# Packing a greasy strand beside a charged helix: a minibinder against a ParB N-terminal domain

## The surface and its problem

The target is a ParB N-terminal domain-containing protein from Gammaproteobacteria; ParB proteins are best known for helping bacteria partition their DNA. The binder is a 68-residue helical minibinder.

Target sequence: EHEGSVPTRKLDPACIVPSRWANRHADSFGNADFLRLKQDIEVAGGNVQPIAVRPLPDQAGRYEIVFGHRRHRACSELGLPVLAMVET

Starting binder sequence: SVIEEILRELKSGPKYKRIYYRKIKKAYEEGDLEEVYRGFLEFLDYSDEVLKFYPFYRRLKREVRAAQ

The two are predicted to dock like this:
């Protein structure tokens, strides 16, 4: 449901790969800000703010992150589906 | 311009938004649209306001694509 918003889907985190070219992604997953985000996601039962992904051209059912690396990582660690906007 | 709208939103926010404000503003003043775009994606990666900024992202992506 999305009054005036972007269509979203719930995706398996294992089907989503981080962008190899994402700035600063490696340093963002062990700090206090990340742990607070992960706790918030756990309490909510999923990410509330969606991530953005695009389909990988040669791999049906697989996606690359456009933005949202921290939320993807948190969902992956928690074993939760990822709420994502899929770009075309 | 959408970049000026983005900068206004980032300028008025907490400290972490001001870091992105300065980075994106510098890139904009230098005419480096790719760095403006990358800096904004970096901001979105950390933001808890993704839905608020998603229309700006869509508009910025269009402008960057049109400039290429």
């Amino acid at each position: 449901e999305h009054e005036g918003s972007v269509p979203t889907r719930k995706l398996d985190p294992a089907c989503i790969v981080p962008s190899r070219w994402a700035n600063r992604h490696a340093d963002s997953f062990g700090n206090a800000d990340f742990l607070r985000l992960k706790q918030d996601i756990e309490v909510a039962g999923g990410n509330v703010q969606p991530i953005a992904v695009r389909p990988l051209p040669d791999q049906a059912g697989r996606y690359e992150i456009v933005f949202g690396h921290r939320r993807h990582r948190a969902c992956s660690e928690l074993g939760l589906p990822v709420l994502a906007m899929v770009e075309t | 311009s959408v970049i000026e709208e983005i900068l206004r939103e980032l300028k008025s926010g907490p400290k972490y938004k001001r870091i992105y404000y300065r980075k994106i503003k510098k890139a904009y003043e230098e005419g480096d649209l790719e760095e403006v775009y990358r800096g904004f994606l970096e901001f979105l990666d950390y933001s808890d306001e993704v839905l608020k900024f998603y229309p700006f992202y869509r508009r910025l992506k269009r402008e960057v694509r049109a400039a290429q």

The site mixes two kinds of chemistry at close quarters. Target residues A52, V66, F67 and M85 form a greasy patch on neighboring strands, with V6 and P50 close by. Directly after F67 the chain turns through G68 into a helix that begins H69, R70, R71, which is polar and rich in positive charge. On another edge sits E87, which is negative. A binder has to cover the grease without stranding polar groups. The starting design approached with its helices 3 and 4 and the short loop between them.

Everything below, structures and outcomes alike, is a model's computed view of the interface, not a laboratory result. Each mutant was made from the reference, the best design so far, and replaced it only when predicted to be better.

## The rims of helices 3 and 4

The first edit was Y to Q at position 46, on helix 3. In the starting design, Y46 lay against the target's R70 and hydrogen-bonded to it through the binder's backbone. The mutant was thought to be about as able to bind the target as the reference, which kept Y46. Q46 still rested on R70 and hydrogen-bonded to it, though no longer through its backbone. A polar side chain probably serves well enough beside an arginine.

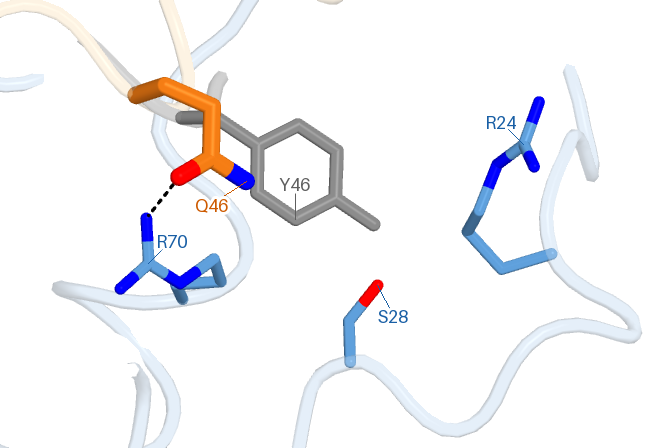
Close-up of Y to Q at position 46, with the old side chain gray, the new one orange and target residues R24, S28 and R70 blue. Only one of the repeated predictions is pictured each time, with dashes for its possible hydrogen bonds; the text counts only contacts that most of the models share.

Next came R to S at position 38, also on helix 3, where R38 had no steady contact with the target. In this mutant, predicted recognition of the target was essentially intact, and the reference stood. S38 made no steady contact either, so there was likely little at this position for the edit to disturb.

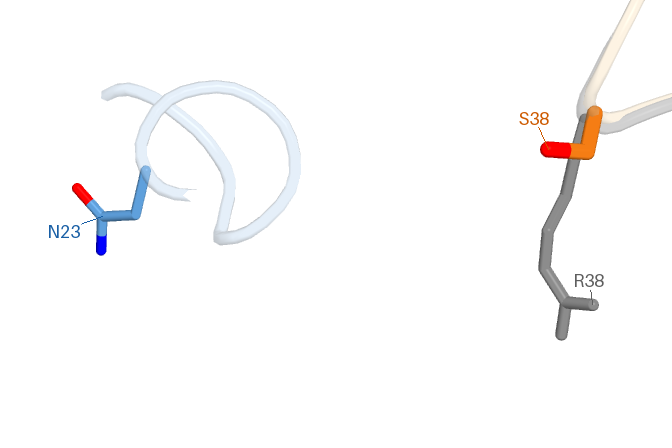
Close-up of R to S at position 38, with target residue N23 drawn.

At the far end of helix 4, K61 formed a salt bridge with the target's E87. The edit was K to M at position 61. What it did to predicted binding, relative to the reference, was close to nothing, and K61 stayed. M61 has no charge and only grazed E87. The salt bridge probably contributed little overall, perhaps because an exposed charge pair gains little over water.

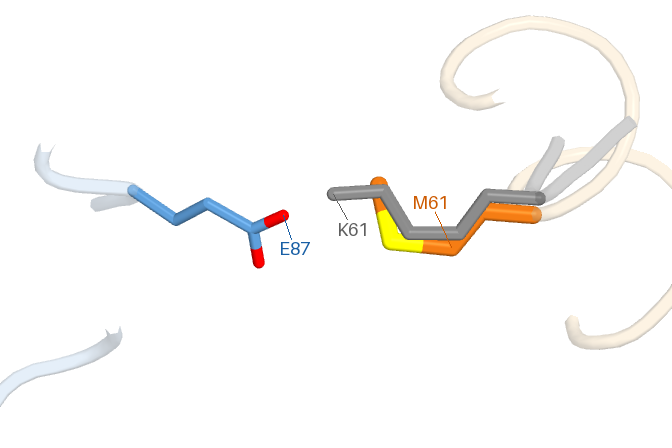
Close-up of K to M at position 61, with target residue E87 drawn.

## Around F67 and the start of the target's helix

V50 opens helix 4. It held a backbone hydrogen bond to the target's Q49, and its side chain sat against Q49 and F67. The edit was V to Q at position 50. Predicted outcome: a large loss of affinity, so V50 was retained. The model did not settle on a placement for Q50, so its new contacts cannot be read. The likely problem is size, since glutamine is longer than valine and this spot is close to F67.

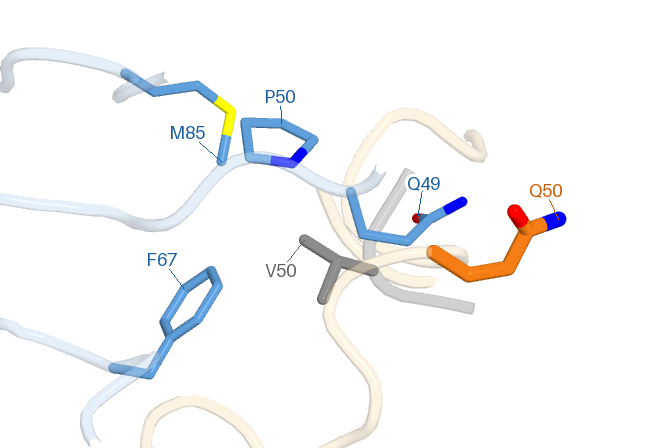
Close-up of V to Q at position 50, the mutant laid onto the earlier design's pose, with target residues Q49, P50, F67 and M85 drawn.

L41, on helix 3, also rested on the target's F67. Here the edit was L to G at position 41. The modelled verdict was destabilizing for binding, by a plain margin, and the reference was unchanged. No reliable position emerged for G41. Glycine has no side chain to offer F67, and that lost greasy surface is the simplest explanation.

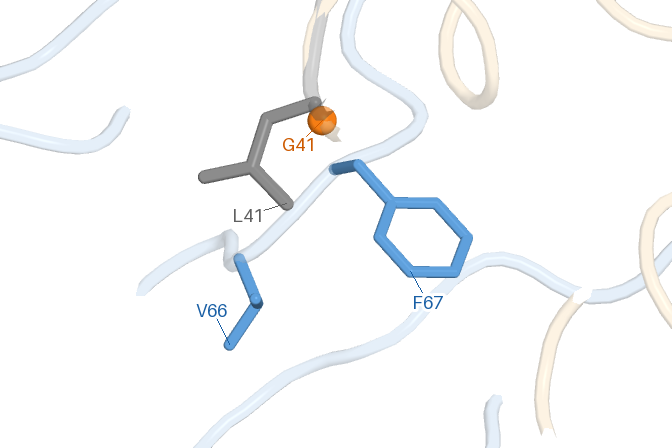
Close-up of L to G at position 41, with target residues V66 and F67 drawn.

One position along, E42 made only slight contact with the target's N23 and R24. The edit was E to L at position 42. Bottom line: predicted binding was about the same, and E42 stayed in the reference. L42 leaned on the target's H25 instead. One modest contact at the edge was probably exchanged for another.

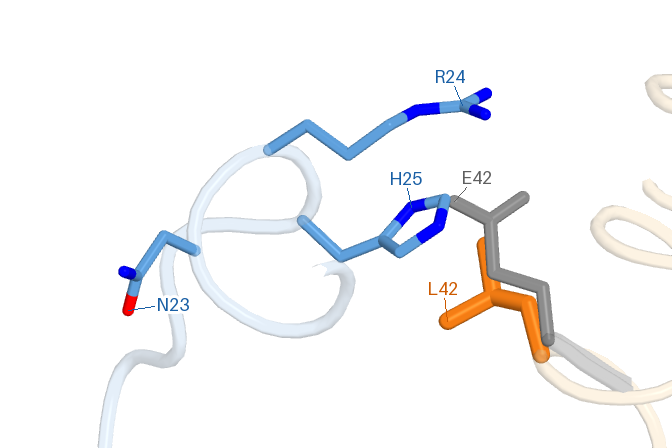
Close-up of E to L at position 42, with target residues N23, R24 and H25 drawn.

D45, on helix 3, faced the start of the target's helix. Its side chain hydrogen-bonded to the backbone of G68 and H69 and to the side chain of H69. The edit was D to W at position 45. The mutant was predicted to be less able to bind the target, by a plain margin, and D45 was kept. W45 had no dependable placement. Tryptophan is bulky and lacks aspartate's negative charge, so it probably could not replace those polar contacts.

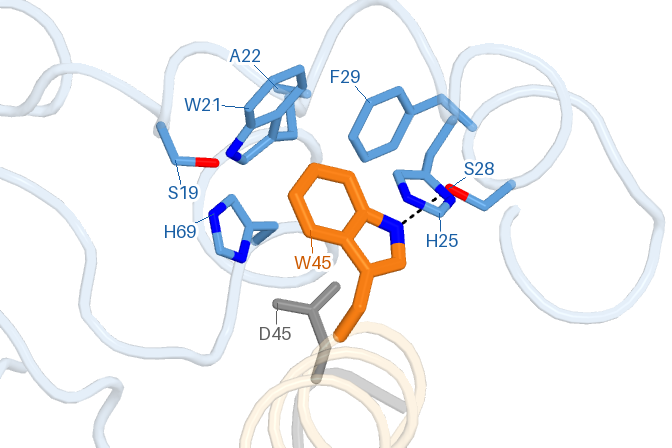
Close-up of D to W at position 45, with target residues S19, W21, A22, H25, S28, F29 and H69 drawn.

On helix 4, Y54 spread across the target's V6, F67 and M85. The edit was Y to N at position 54. In this mutant, predicted recognition of the target was far poorer, and the reference held. The model gave no trustworthy position for N54. Asparagine is small and polar, probably a poor exchange for an aromatic ring over three greasy neighbors.

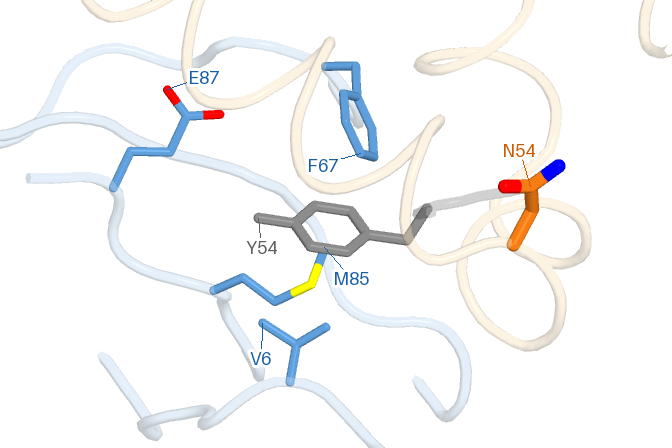
Close-up of Y to N at position 54, the mutant laid onto the earlier design's pose, with target residues V6, F67, M85 and E87 drawn.

## The loop between the binder's helices

D48 sits in the loop joining helices 3 and 4, where it only brushed the target's Q49 and R71. The edit was D to L at position 48. Its effect on binding, relative to the reference, was a predicted improvement of plain size, so L48 was carried forward. L48 gained a backbone hydrogen bond to Q49, while D45 lost its bond to the H69 side chain and L51 lost its packing against P50. The contacts alone do not account for the gain; a greasy residue may simply suit this partly covered spot better than a charged one.

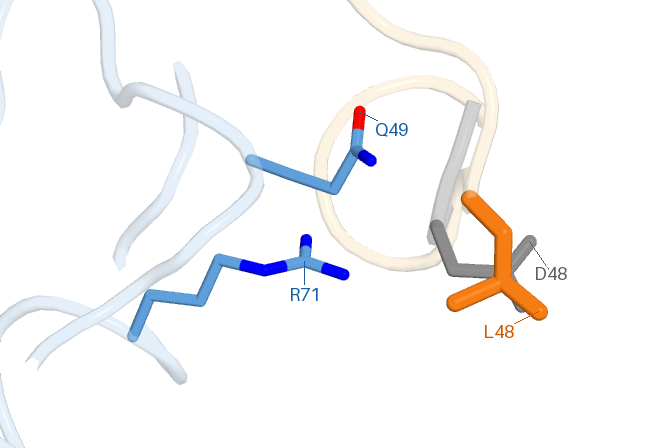
Close-up of D to L at position 48, with target residues Q49 and R71 drawn.

In the new reference, L51 on helix 4 had only light contact with the target's Q49, P50 and M85. The edit was L to I at position 51, a change of shape rather than of greasiness. Predicted outcome: a plain loss of affinity, and L51 remained. I51 actually settled more firmly against P50, so the visible contacts do not explain the result. The different branching of isoleucine may fit less well.

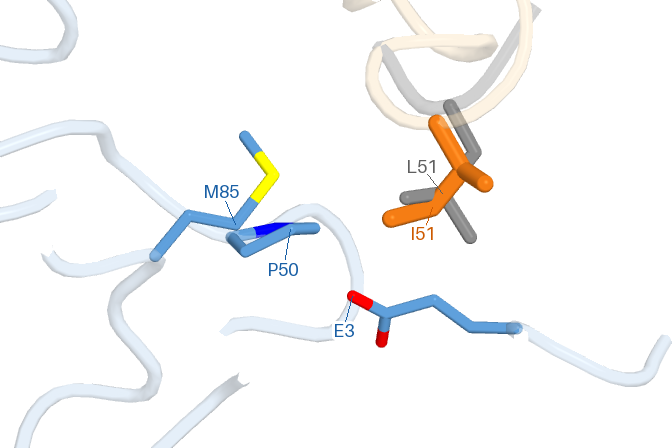
Close-up of L to I at position 51, with target residues E3, P50 and M85 drawn.

Position 48 came up again, this time as L to S. The reference's L48 held the backbone hydrogen bond to the target's Q49. The modelled verdict was destabilizing for binding, again plainly, and L48 stayed. S48 touched Q49 and R71 only lightly, the backbone bond was gone, and D45 lost a hydrogen bond to the backbone of R70. Serine is small and polar, and probably gave up the greasy surface that leucine supplied.

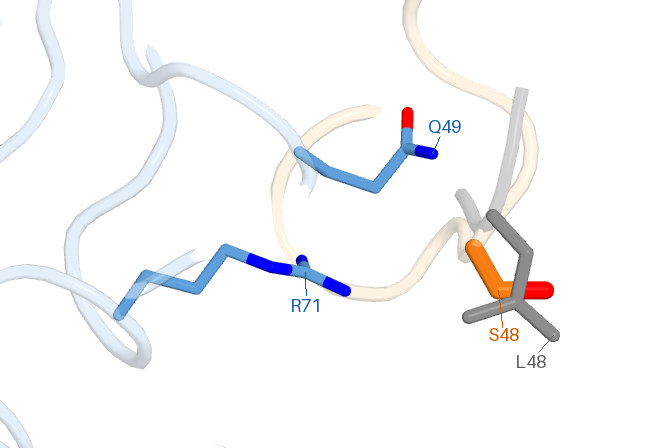
Close-up of L to S at position 48, with target residues Q49 and R71 drawn.

## The start of helix 4 and its neighbors

In the reference, V50 kept its backbone hydrogen bond to the target's Q49 and lay against Q49, P50 and F67. The edit was V to T at position 50. Bottom line: binding was predicted to be much improved, and T50 joined L48 in the reference. T50 kept the backbone bond and the contact with P50 and F67, and its side chain added hydrogen bonds to the backbone of P50 and to R71. Nearby, L44 gained a backbone hydrogen bond to R71, while D45 regained its bond to H69 but gave up others to R70 and R71. Threonine is close to valine in size but carries a hydroxyl, which probably explains much of the gain.

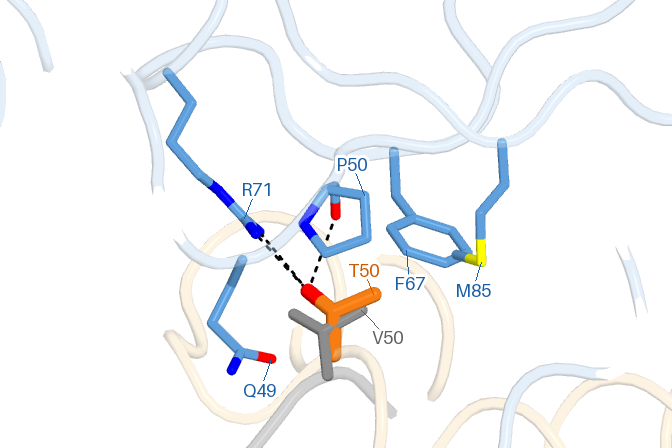
Close-up of V to T at position 50, with target residues Q49, P50, F67, R71 and M85 drawn.

L44, on helix 3, now rested on the target's F67 and hydrogen-bonded to R71 through its backbone. The edit was L to G at position 44. The mutant was thought to be about as able to bind the target as the reference, which kept L44. G44 had only faint contact with F67 and R71, and Y54 drew away from F67. In return, L41 packed against F67 and L51 against Q49 and M85, so greasy neighbors may have made up the loss.

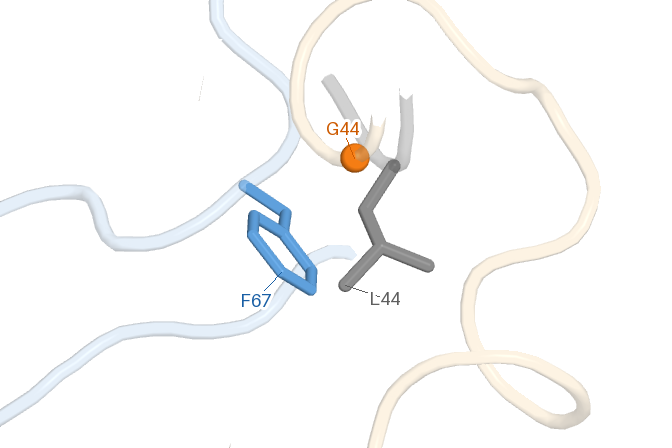
Close-up of L to G at position 44, with target residue F67 drawn.

E49, the last loop residue before helix 4, made only passing contact with the target's Q49. The edit was E to L at position 49. In this mutant, predicted recognition was far poorer, and E49 was retained. L49 touched Q49 just as lightly. Elsewhere the binder's K23 came close to the target's R24, two like charges, and E42 moved against R24. These small shifts do not explain so large a drop.

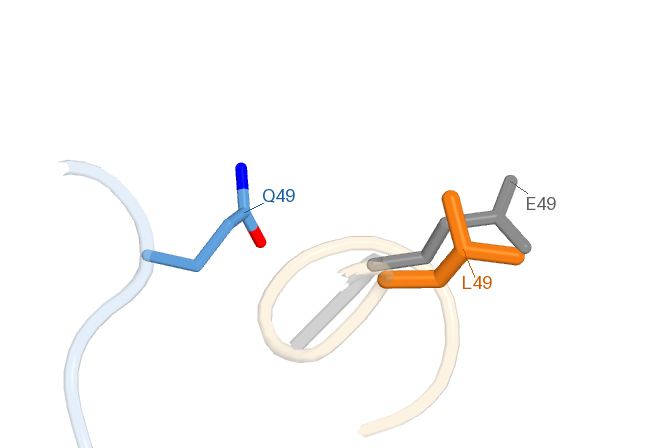
Close-up of E to L at position 49, with target residue Q49 drawn.

## The helix 4 aromatics and the D45 corner

Y54 still covered the target's V6, F67 and M85 in the reference. The edit was Y to M at position 54, which kept a greasy side chain but removed the ring. Its effect on predicted binding, relative to the reference, was a large reduction, so Y54 stayed. M54 held on to F67 and M85 but lost V6, while D45 packed against G68. A flexible chain probably covers this patch less well than a flat aromatic ring.

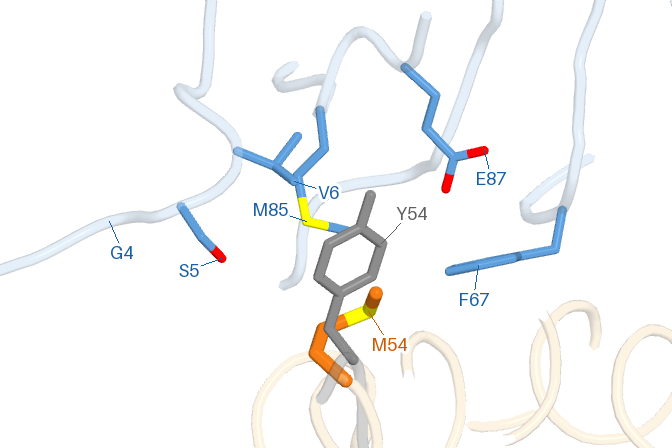
Close-up of Y to M at position 54, with target residues G4, S5, V6, F67, M85 and E87 drawn.

D45 now lay against the target's F67 and H69, with side-chain hydrogen bonds to the backbone of G68 and H69 and to the H69 side chain. The edit was D to A at position 45. Predicted outcome: a large loss of affinity, and D45 was kept. A45 had only glancing contact with R70. L44 and Y46 lost their backbone hydrogen bonds to R71 and R70, and Y46 also lost one to D33. New contacts by L51, Y54 and Y57 did not compensate. Alanine cannot make aspartate's polar contacts, which is probably the root of the loss.

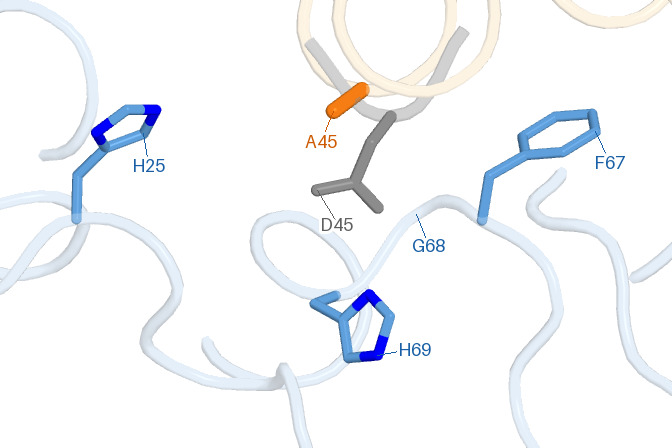
Close-up of D to A at position 45, with target residues H25, F67, G68 and H69 drawn.

Y57, on helix 4, rested on the target's F67 and E87 and hydrogen-bonded to E87. The edit was Y to W at position 57. The modelled verdict was stabilizing for binding, by a plain margin, and W57 was carried forward with L48 and T50. W57 gave up the hydrogen bond but spread over A52, F67, M85 and E87. L41 picked up V66 and L51 picked up V6, while Y54 let go of F67. The larger aromatic surface probably outweighed one lost polar contact.

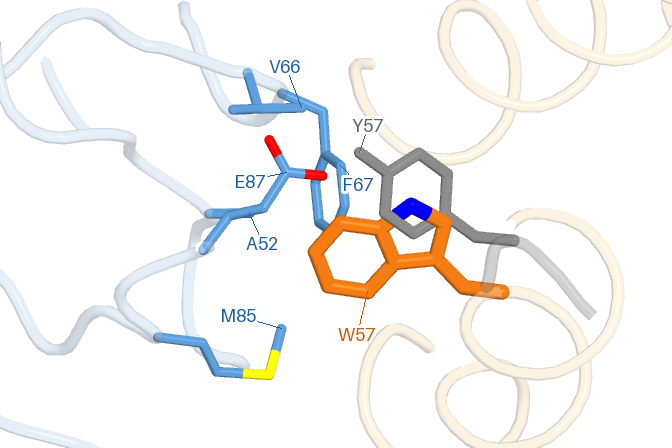
Close-up of Y to W at position 57, with target residues A52, V66, F67, M85 and E87 drawn.

## The turn into helix 4

T50 had its backbone bond to the target's Q49, its side-chain bonds to the backbone of P50 and to R71, and packing against P50 and F67. The edit was T to Q at position 50. Bottom line: binding was predicted to be much poorer, and T50 remained. The placement of Q50 was again unresolved. Glutamine is polar, as threonine is, so its greater length is the likelier fault.

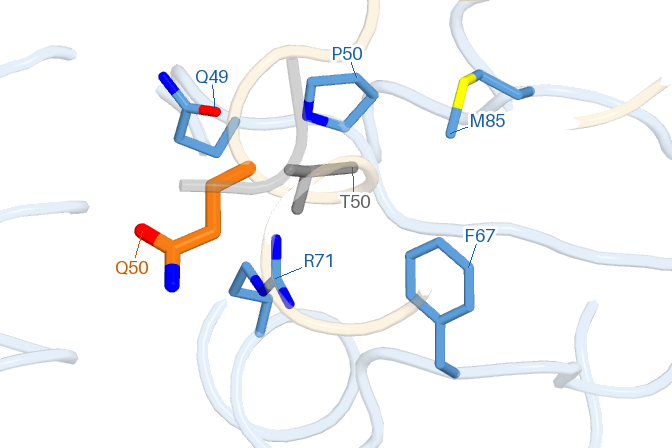
Close-up of T to Q at position 50, the mutant laid onto the earlier design's pose, with target residues Q49, P50, F67, R71 and M85 drawn.

L48 had by now come to rest on the target's L37 and R71. The edit was L to T at position 48. The mutant was thought to be less able to bind the target, by a plain margin, and the reference kept L48. T48 only skimmed Q49 and R71. Y54 gained contact with P7, but L44 lost its backbone bond to R71, and T50 lost both its bond to R71 and its packing against P50. Threonine offers less greasy surface than leucine, which probably weakened this corner.

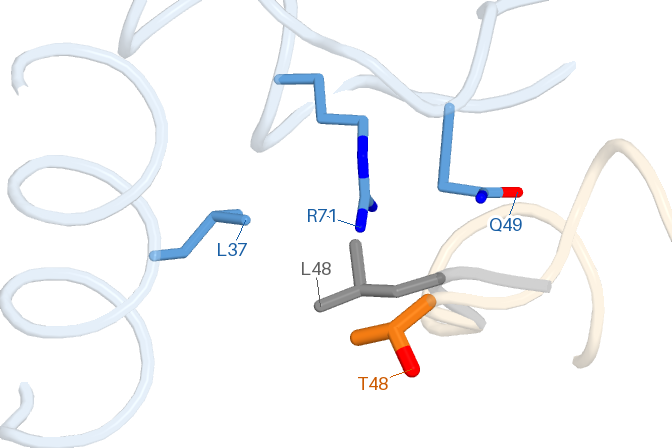
Close-up of L to T at position 48, with target residues L37, Q49 and R71 drawn.

## The assembled interface

The best design therefore carried three edits: D to L at position 48, V to T at position 50 and Y to W at position 57. It was predicted to bind far better than the starting design, and the model was confident of its interface.

Final binder sequence: SVIEEILRELKSGPKYKRIYYRKIKKAYEEGDLEEVYRGFLEFLDYSLETLKFYPFWRRLKREVRAAQ

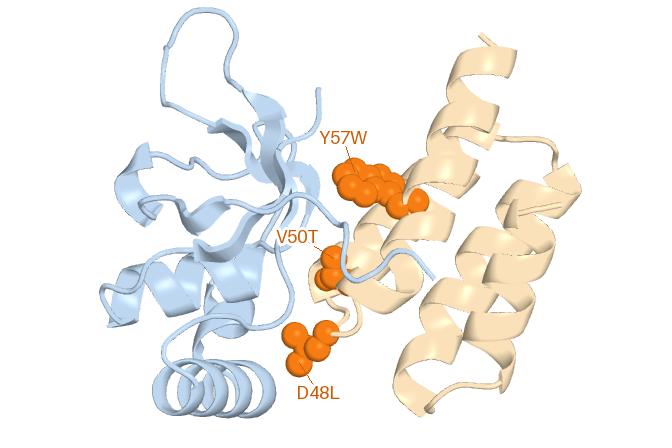
The whole final complex, with the target pale blue, the binder pale orange and the side chains that differ from the start shown as orange spheres.

## What this target wants from a binder

The predictions favor aromatic cover over the target's greasy strands. Position 54 favored tyrosine over both asparagine and methionine, so neither a small polar residue nor a flexible greasy one was enough. At position 57 tryptophan was favored over tyrosine, the only other residue tried there.

Beside the start of the target's helix, they favor a small, negatively charged side chain. D45 met G68 and H69, and both a bulky aromatic and a plain alanine were predicted to be worse.

At position 50 they favor a compact side chain with a hydroxyl. Threonine was preferred to valine, and glutamine was heavily disfavored against either. At position 48 they favor leucine over aspartate, serine and threonine, although the contacts explain that preference only in part.

Leucine was also favored at position 41 over glycine and at position 51 over isoleucine, each on a single comparison. E49 is worth keeping, since leucine there was predicted to be much worse for reasons the contacts do not show.

Other positions looked more forgiving. Single edits at 38, 42, 44, 46 and 61 changed little, even where a salt bridge or a greasy contact was given up. Those results do not show that such edits could be combined safely. For a next design, the predictions favor holding the aromatic, aspartate and threonine positions fixed and exploring the rim first.